Engineer: The target is D-aminoacyl-tRNA deacylase from Stutzerimonas stutzeri: MKGLIQRVRHARVEVAGEIVGAIDQGLLVLVGVEREDDQARADKLLHKLLNYRVFGDEQGKMNRSLKDIGGGLLLVSQFTLAADTRSGLRPSFSSAAPPAHGEALYDYLLARARDQHPEVACGRFGAEMQVHLVNDGPVTFLLES

The starting antibody Fv, numbered sequentially along each chain, is: VH: QVQLQESGPGLVKPSETLSLTCTVSGFSVTKFNWHWVRQAPGKGLEWLGVILFGGNTKYNTPFTSRLTISVDTSKNQFSLKLSSVTAADTAVYYCARLLWSEDYHWGQGTLVTVSS VL: EIVLTQSPDFQSVTPKEKVTITCRASQSDDGPAHWYQQKPDQSPKLLIKHTSLLESGIPSRFSGSGSGTDFTLTINSLEAEDAATYYCQQNLRRIPTFGQGTKLEIK

In silico complex, binder last:
């Protein structure tokens, strides 16, 4: 399961002009569910999302996790993140989960995140979304489980 | 339903320590960020500090030398101690959950008067 | 540190008038503003979150707008019960900052 994380000052998701999820300082995560993913891979990805050290300490070094700063977690489904782009000028989605499996694991990830973290927001699975963010840094990582 | 209730002495002598407790009901004190805000009579809201659910604290700059915020998990409470108080510390003190993306909760507030 | 400056500090208003309160941040982080109403001897009450989203149970005569450093609270048809002090608020890296307040009184 892939999570493209961006460290943000603020982020929000709009659908048809309405805000459906928003956070202050924290992580915006684009989630790509792969065909062979399961709940165990979702749990491993979530552990990384909450504990990966990407926030600055008092000396400006990235020694703090999302948990350490009490930051927000904004989870947005992004099936194109599961694409294979290594050959040609067209993406291959053979590794991407079918929509039903992708939605089930995204919902599982979201539920588990809400059990473990106080500030969790989300996009709308399968919708056309406008994702607004200020990347703070910039700092961007592709996390995999 | 989350509820916040401040408690503590309403009168504190100058140079002593102001001590307040916020009792949290309907949610675990260990799973959220908890704030203290005060309001002097006739004045605006002044943020004092926060304790993050991971245990770290952040204090407003004028208070860094005098303010301590702590958590008591066994009583589901968090506390404020403000040392070396003066008449300028007379205010209504609020405990609060200030997460704008979920729920905002304010205690009812408690007036603390600093007077000899 | 962000300083939030509201305008006006005080306004005496007539019922059914449109009232506009402004909030200006000393610097922008492209973050939203939030608005509170406080009546005497009461805790602050959230009116508007995320600059323009009305909190549940708040009358539709209240609205918010703005971006960057400039934010506005509007009351489109003032009612007597709207006499209160209004505060804007922003967060910078999880640290909340409040404006100095705007007091509205009924003429």
């Amino acid at each position: 399961m892939k999570g493209l994380i961006q460290r943000v000052r603020h982020a929000r998701v709009e659908v048809a002009g309405e805000i459906v999820g928003a956070i202050d300082q924290g992580l915006l995560v684009l989630v790509g569910v792969e065909r062979e993913d399961d709940q165990a891979r979702a749990d491993k990805l979530l552990h990384k999302l909450l504990n990966y050290r990407v926030f600055g300490d008092e000396q400006g070094k990235m020694n703090r996790s999302l948990k350490d700063i009490g930051g927000g977690l904004l989870l947005v489904s992004q099936f194109t993140l599961a694409a294979d782009t290594r050959s040609g000028l067209r993406p291959s989605f053979s590794s991407a989960a079918p929509p039903a499996h992708g939605e089930a694991l995204y919902d599982y990830l979201l539920a588990r995140a809400r059990d473990q973290h106080p500030e969790v927001a989300c996009g709308r699975f399968g919708a056309e979304m406008q994702v607004h963010l200020v990347n703070d840094g910039p700092v961007t990582f592709l996390l995999e489980s | 339903q989350v509820q916040l209730q401040e408690s503590g002495p309403g009168l504190v002598k100058p140079s002593e320590t102001l001590s307040l407790t916020c009792t949290v009901s309907g949610f675990s004190v260990t799973k959220f960020n908890w704030h203290w805000v005060r309001q002097a009579p006739g004045k605006g809201l002044e943020w004092l500090g926060v304790i993050l659910f991971g245990g770290n604290t952040k204090y407003n700059t004028p208070f860094t030398s005098r303010l301590t915020i702590s958590v008591d998990t066994s009583k589901n409470q968090f506390s404020l101690k403000l040392s070396s108080v003066t008449a300028a510390d007379t205010a209504v003190y609020y405990c609060a959950r200030l997460l704008w993306s979920e729920d905002y909760h304010w205690g009812q507030g408690t007036l603390v008067t600093v007077s000899s | 540190e962000i300083v939030l400056t509201q305008s006006p500090d005080f306004q005496s208003v007539t019922p059914k008038e449109k009232v506009t309160i402004t909030c200006r941040a000393s610097q922008s982080d492209d973050g939203p503003a939030h608005w509170y109403q406080q009546k005497p001897d009461q805790s602050p009450k959230l009116l508007i979150k995320h600059t323009s989203l009305l909190e549940s149970g708040i009358p539709s005569r209240f609205s918010g707008s703005g971006s960057g450093t400039d934010f506005t609270l509007t009351i489109n048809s003032l009612e007597a019960e709207d006499a209160a002090t209004y505060y804007c608020q922003q967060n910078l890296r999880r640290i909340p900052t409040f404006g100095q307040g705007t007091k509205l009184e009924i003429k």

Analyst: All structures and binding outcomes here are computed predictions, not measurements.

Engineer: What does asparagine in place of light Asp30 do?

Analyst: Predicted binding is essentially unchanged, so the starting design remains the current lead. Aspartate rests against target Val134, while asparagine only grazes it and target His10. The charge seems dispensable.

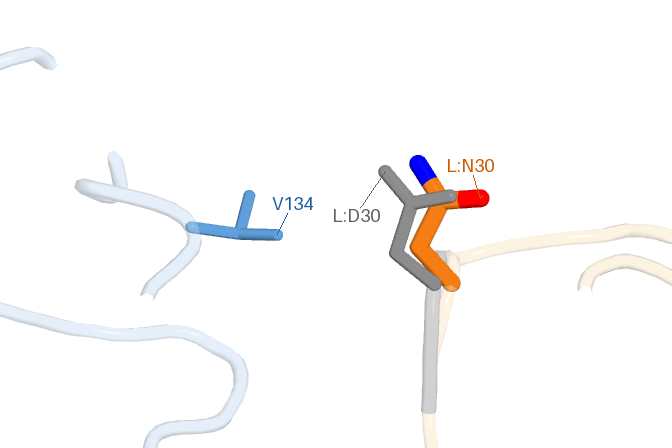
Asparagine (orange) in place of light Asp30 (gray), with target Val134 (blue). These views use one predicted model apiece and draw its polar contacts as dashes; the text counts only contacts that most of the models share.

Engineer: And tryptophan in place of heavy Lys31?

Analyst: The predicted effect is probably negative. Lysine skims target Asp115 and Pro118, whereas tryptophan covers that whole stretch. However, light Arg94 loses its hydrogen bond to target Gly70, which may offset the added packing.

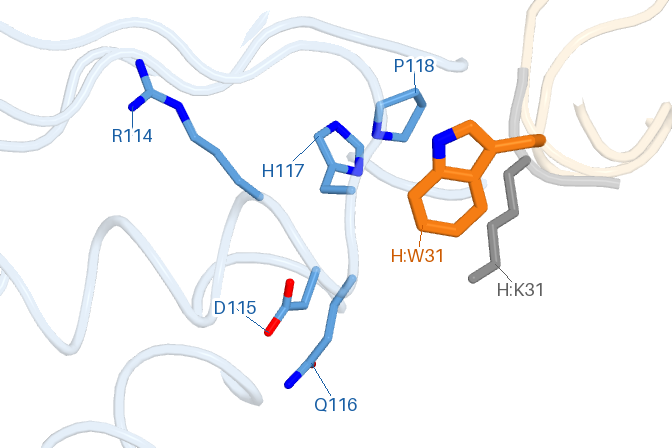
Tryptophan in place of heavy Lys31, with target Arg114 through Pro118.

Engineer: What about valine in place of heavy Phe32, glutamate in place of heavy Trp100, histidine in place of light Arg93 and leucine in place of light Arg94?

Analyst: Predicted binding is far weaker. The original residues supply aromatic packing and salt bridges to target Asp136 and Glu119. This mutant cannot be placed reliably on the target, and no single substitution can be blamed.

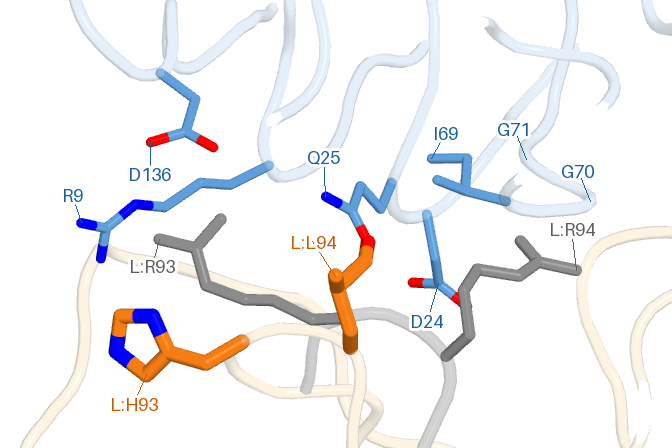
Histidine and leucine in place of light Arg93 and Arg94, with target Gln25, Gly70 and Asp136.

Engineer: Glutamine in place of light Arg93, alone?

Analyst: The modelled interface deteriorates. Arginine lies against target Gln25 and pairs with target Asp136, despite the like charge of target Arg9 nearby. Glutamine hardly reaches Gln25, so lost packing or charge pairing may be responsible.

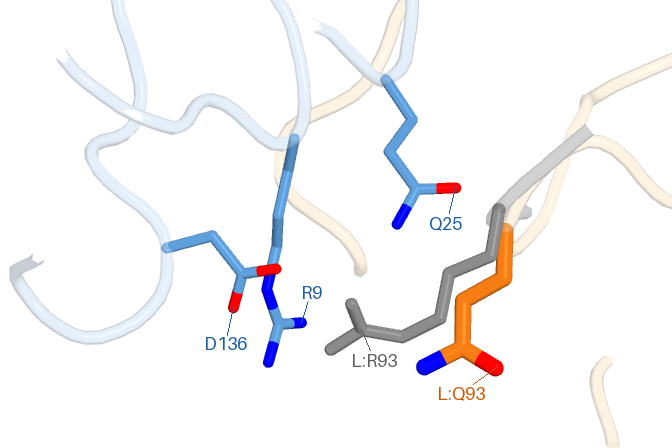
Glutamine in place of light Arg93, with target Arg9, Gln25 and Asp136.

Engineer: How does glutamine in place of heavy Trp100 fare?

Analyst: Predicted binding is stronger, and this becomes the current lead. In CDR-H3, tryptophan covers target Ala22 through Asp24 and hydrogen-bonds to that aspartate. Glutamine instead bonds to the target Gly70 backbone and leans on target Glu119. A slimmer, flexible amide may suit this polar spot.

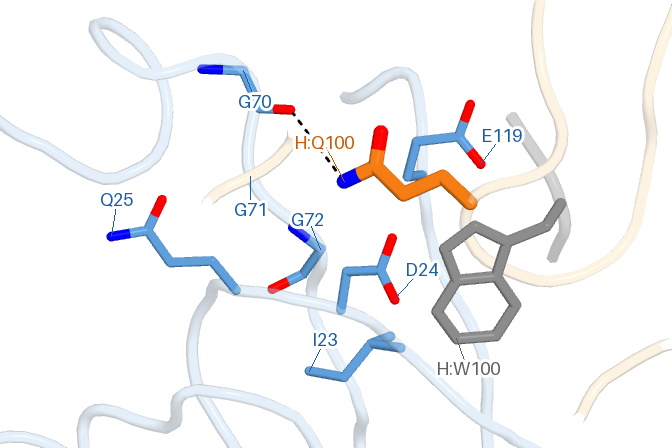
Glutamine in place of heavy Trp100, with target Asp24, Gly70 and Glu119.

Engineer: Now histidine in place of heavy Asn33, asparagine in place of heavy Gly54, tyrosine in place of light Gly31 and asparagine in place of light Arg93?

Analyst: The predicted effect is neutral. Heavy His33 preserves contact with target Gly70, heavy Asn54 bonds to the backbone of target Lys67 and Asp68, and light Tyr31 meets target Arg9 and His10. Light Asn93 trades the target Asp136 salt bridge for a hydrogen bond to target Gln25. Gains and losses may cancel.

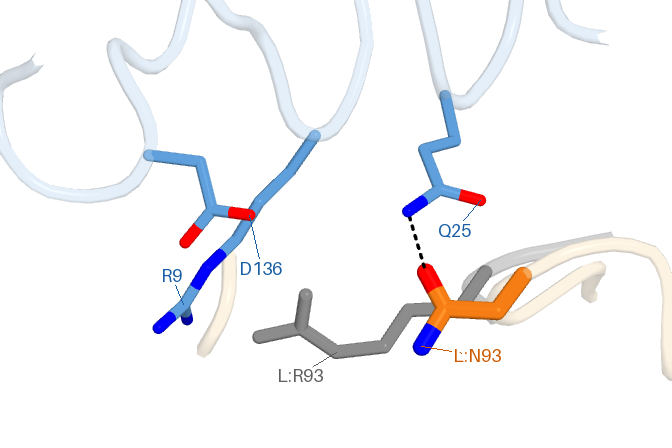
Asparagine in place of light Arg93, with target Arg9, Gln25 and Asp136.

Engineer: Suppose histidine in place of heavy Asn33 and asparagine in place of heavy Gly54 accompany threonine in place of heavy Ser101 and leucine in place of light Pro32?

Analyst: The modelled interface improves greatly, and all four enter the current lead. Heavy His33 adds contact with target Pro118, and heavy Asn54 bonds to the target Lys67 backbone. Where serine touched target Ile23 and Glu119, threonine lies along target Glu119 through Ala121. Leucine exchanges proline's contact with target His10 for target Arg12 and Ile19. Extra nonpolar packing plausibly helps, but credit belongs to the group.

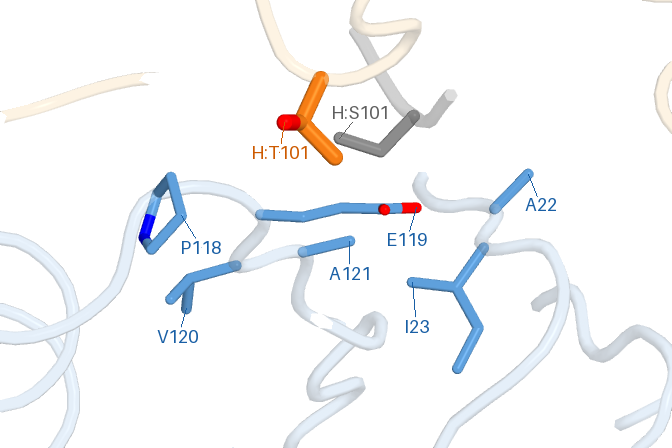
Threonine in place of heavy Ser101, with target Ile23, Glu119, Val120 and Ala121.

Engineer: What happens with histidine in place of light Arg94?

Analyst: Predicted binding holds steady. Histidine retains arginine's contacts with target Gly70 and Gly71 but lacks its salt bridge to target Glu119, suggesting that bridge is optional.

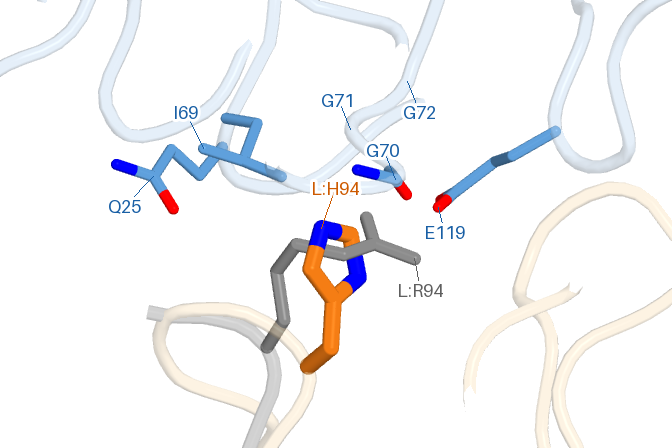
Histidine in place of light Arg94, with target Gly70, Gly71 and Glu119.

Engineer: And asparagine in place of light Arg94?

Analyst: The predicted effect is slightly positive, making this the current lead. Asparagine gives up target Gly70, Gly71 and Glu119 but hydrogen-bonds to the target Gln25 backbone. Heavy Lys58 also gains a bond to target Ile69. The short amide may fit a little more easily between these target loops.

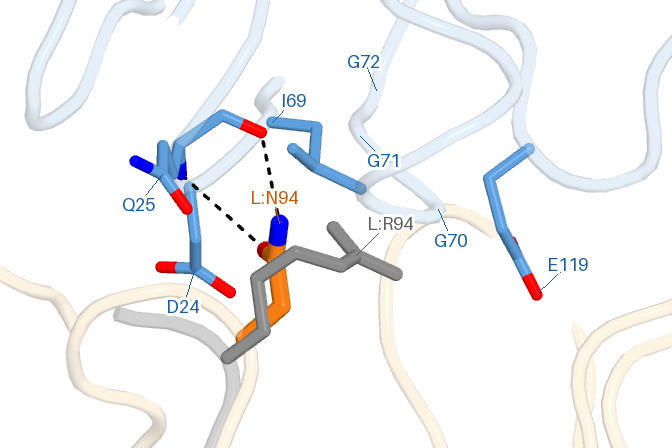
Asparagine in place of light Arg94, with target Gln25, Gly70 and Glu119.

Engineer: How about asparagine in place of both heavy Phe32 and light Arg93, alanine in place of heavy Phe53 and glycine in place of heavy Asn56?

Analyst: There is little change in predicted binding. Removing the rings thins contact with target Lys67 and Pro118, glycine drops the bond to target Asp68, and light Asn93 still touches target Gln25. New salt bridges to target Asp115 and Arg12 may compensate.

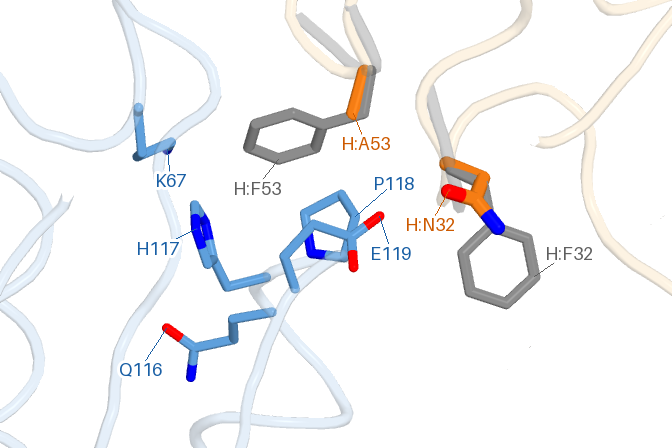
Asparagine and alanine in place of heavy Phe32 and Phe53, with target Lys67 and Pro118.

Engineer: Threonine in place of light Gly31?

Analyst: Predicted binding is weaker. Both residues merely brush target His10, so local contacts don't explain it. Farther away, heavy Leu52 and Lys58 lose hold of target Ile69.

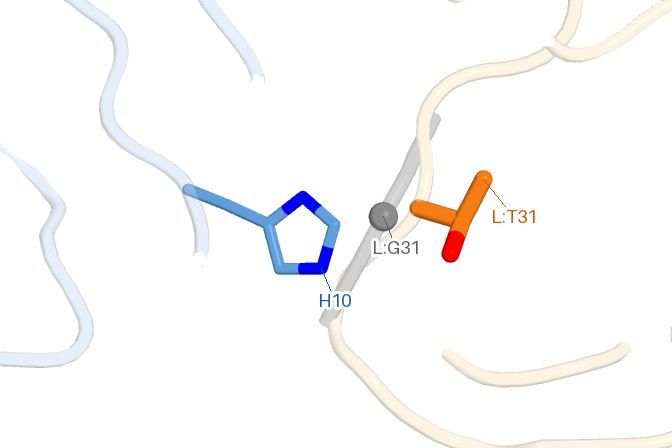
Threonine in place of light Gly31, with target His10.

Engineer: What about serine in place of light Leu32?

Analyst: The predicted effect is negative. Leucine sits against target Arg12 and Ile19, while serine only skims target His10 and Asp24. It probably lacks the reach and nonpolar surface this patch favors.

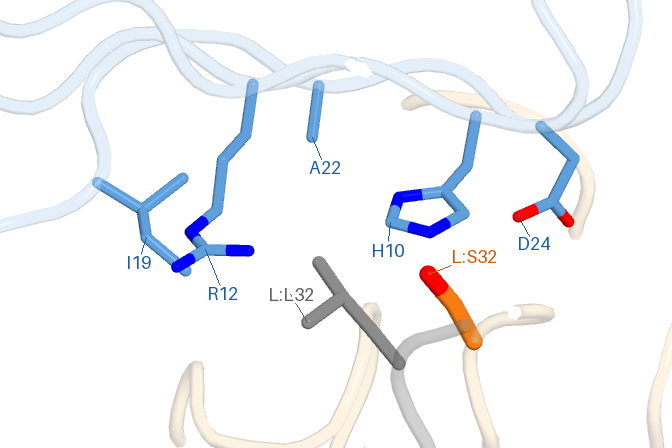
Serine in place of light Leu32, with target His10, Arg12, Ile19 and Asp24.

Engineer: And asparagine in place of heavy Phe32, alanine in place of heavy Phe53, tyrosine in place of light Gly31 and valine in place of light Leu53?

Analyst: The modelled interface deteriorates sharply. Packing around target Pro118 fades and tyrosine finds no stable partner, though valine keeps leucine's contact with target Ile19. The same heavy substitutions are tolerated in an earlier mutant, so the combination seems to matter.

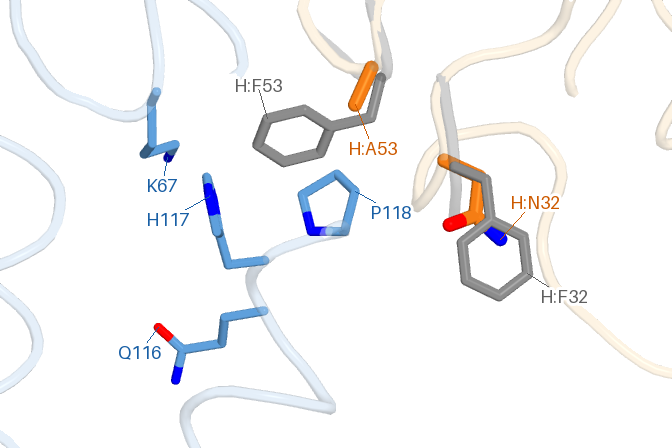
Asparagine and alanine in place of heavy Phe32 and Phe53, with target Lys67, His117 and Pro118.

Engineer: What does tyrosine in place of light Asn94 do?

Analyst: Predicted binding is much weaker. Tyrosine settles against target Ile69, abandoning asparagine's packing and hydrogen bond with target Gln25. Arginine, histidine and asparagine all bond to target backbone from here, so lacking that anchor may be costly.

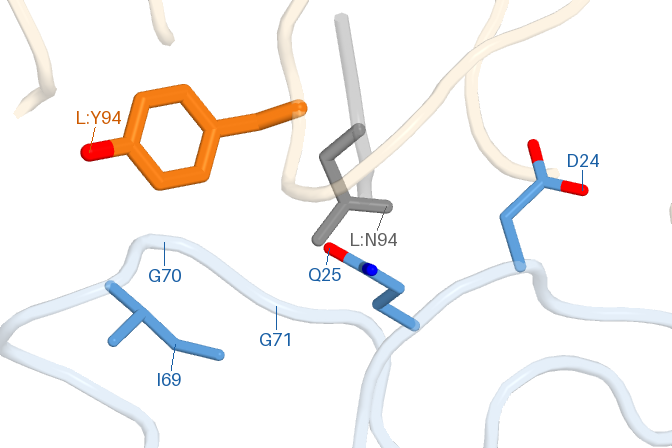
Tyrosine in place of light Asn94, with target Gln25 and Ile69.

Engineer: Which design comes out best overall?

Analyst: The current lead, carrying heavy His33, Asn54, Gln100 and Thr101 with light Leu32 and Asn94. Its interface is confidently modelled, and predicted binding is far stronger than at the start: VH: QVQLQESGPGLVKPSETLSLTCTVSGFSVTKFHWHWVRQAPGKGLEWLGVILFNGNTKYNTPFTSRLTISVDTSKNQFSLKLSSVTAADTAVYYCARLLQTEDYHWGQGTLVTVSS VL: EIVLTQSPDFQSVTPKEKVTITCRASQSDDGLAHWYQQKPDQSPKLLIKHTSLLESGIPSRFSGSGSGTDFTLTINSLEAEDAATYYCQQNLRNIPTFGQGTKLEIK

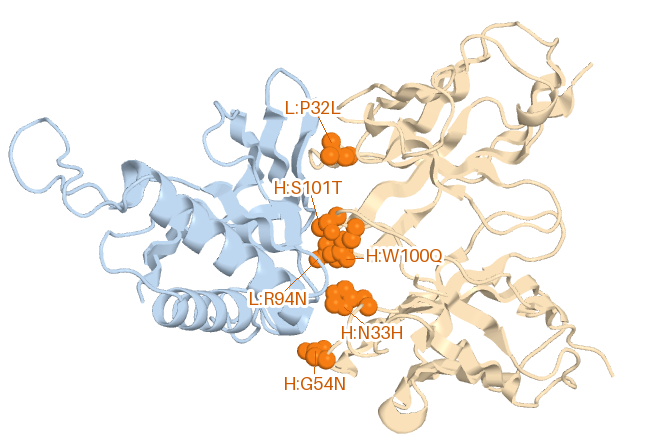
The final complex, with the target pale blue, the binder pale orange and substituted side chains as orange spheres.

Engineer: So what does this target want from a binder?

Analyst: The predictions favor polar side chains that hydrogen-bond to its backbone: light Asn94 at target Gln25, and heavy Asn54, Asn56 and Lys58 along target Lys67 through Ile69. Around target Glu119, they favor heavy Gln100 over tryptophan, alongside heavy Thr101 and a salt bridge from heavy Arg97. Nonpolar packing comes from light Leu32 at target Arg12 and Ile19. The rings of heavy Phe32, His33 and Phe53 surround target Pro118, though their individual worth is unresolved.

The predictions disfavor serine at light 32, threonine at light 31, glutamine at light 93, tyrosine at light 94 and probably tryptophan at heavy 31. Well-placed hydrogen bonds and modest aliphatic packing appear more useful here than added aromatic bulk.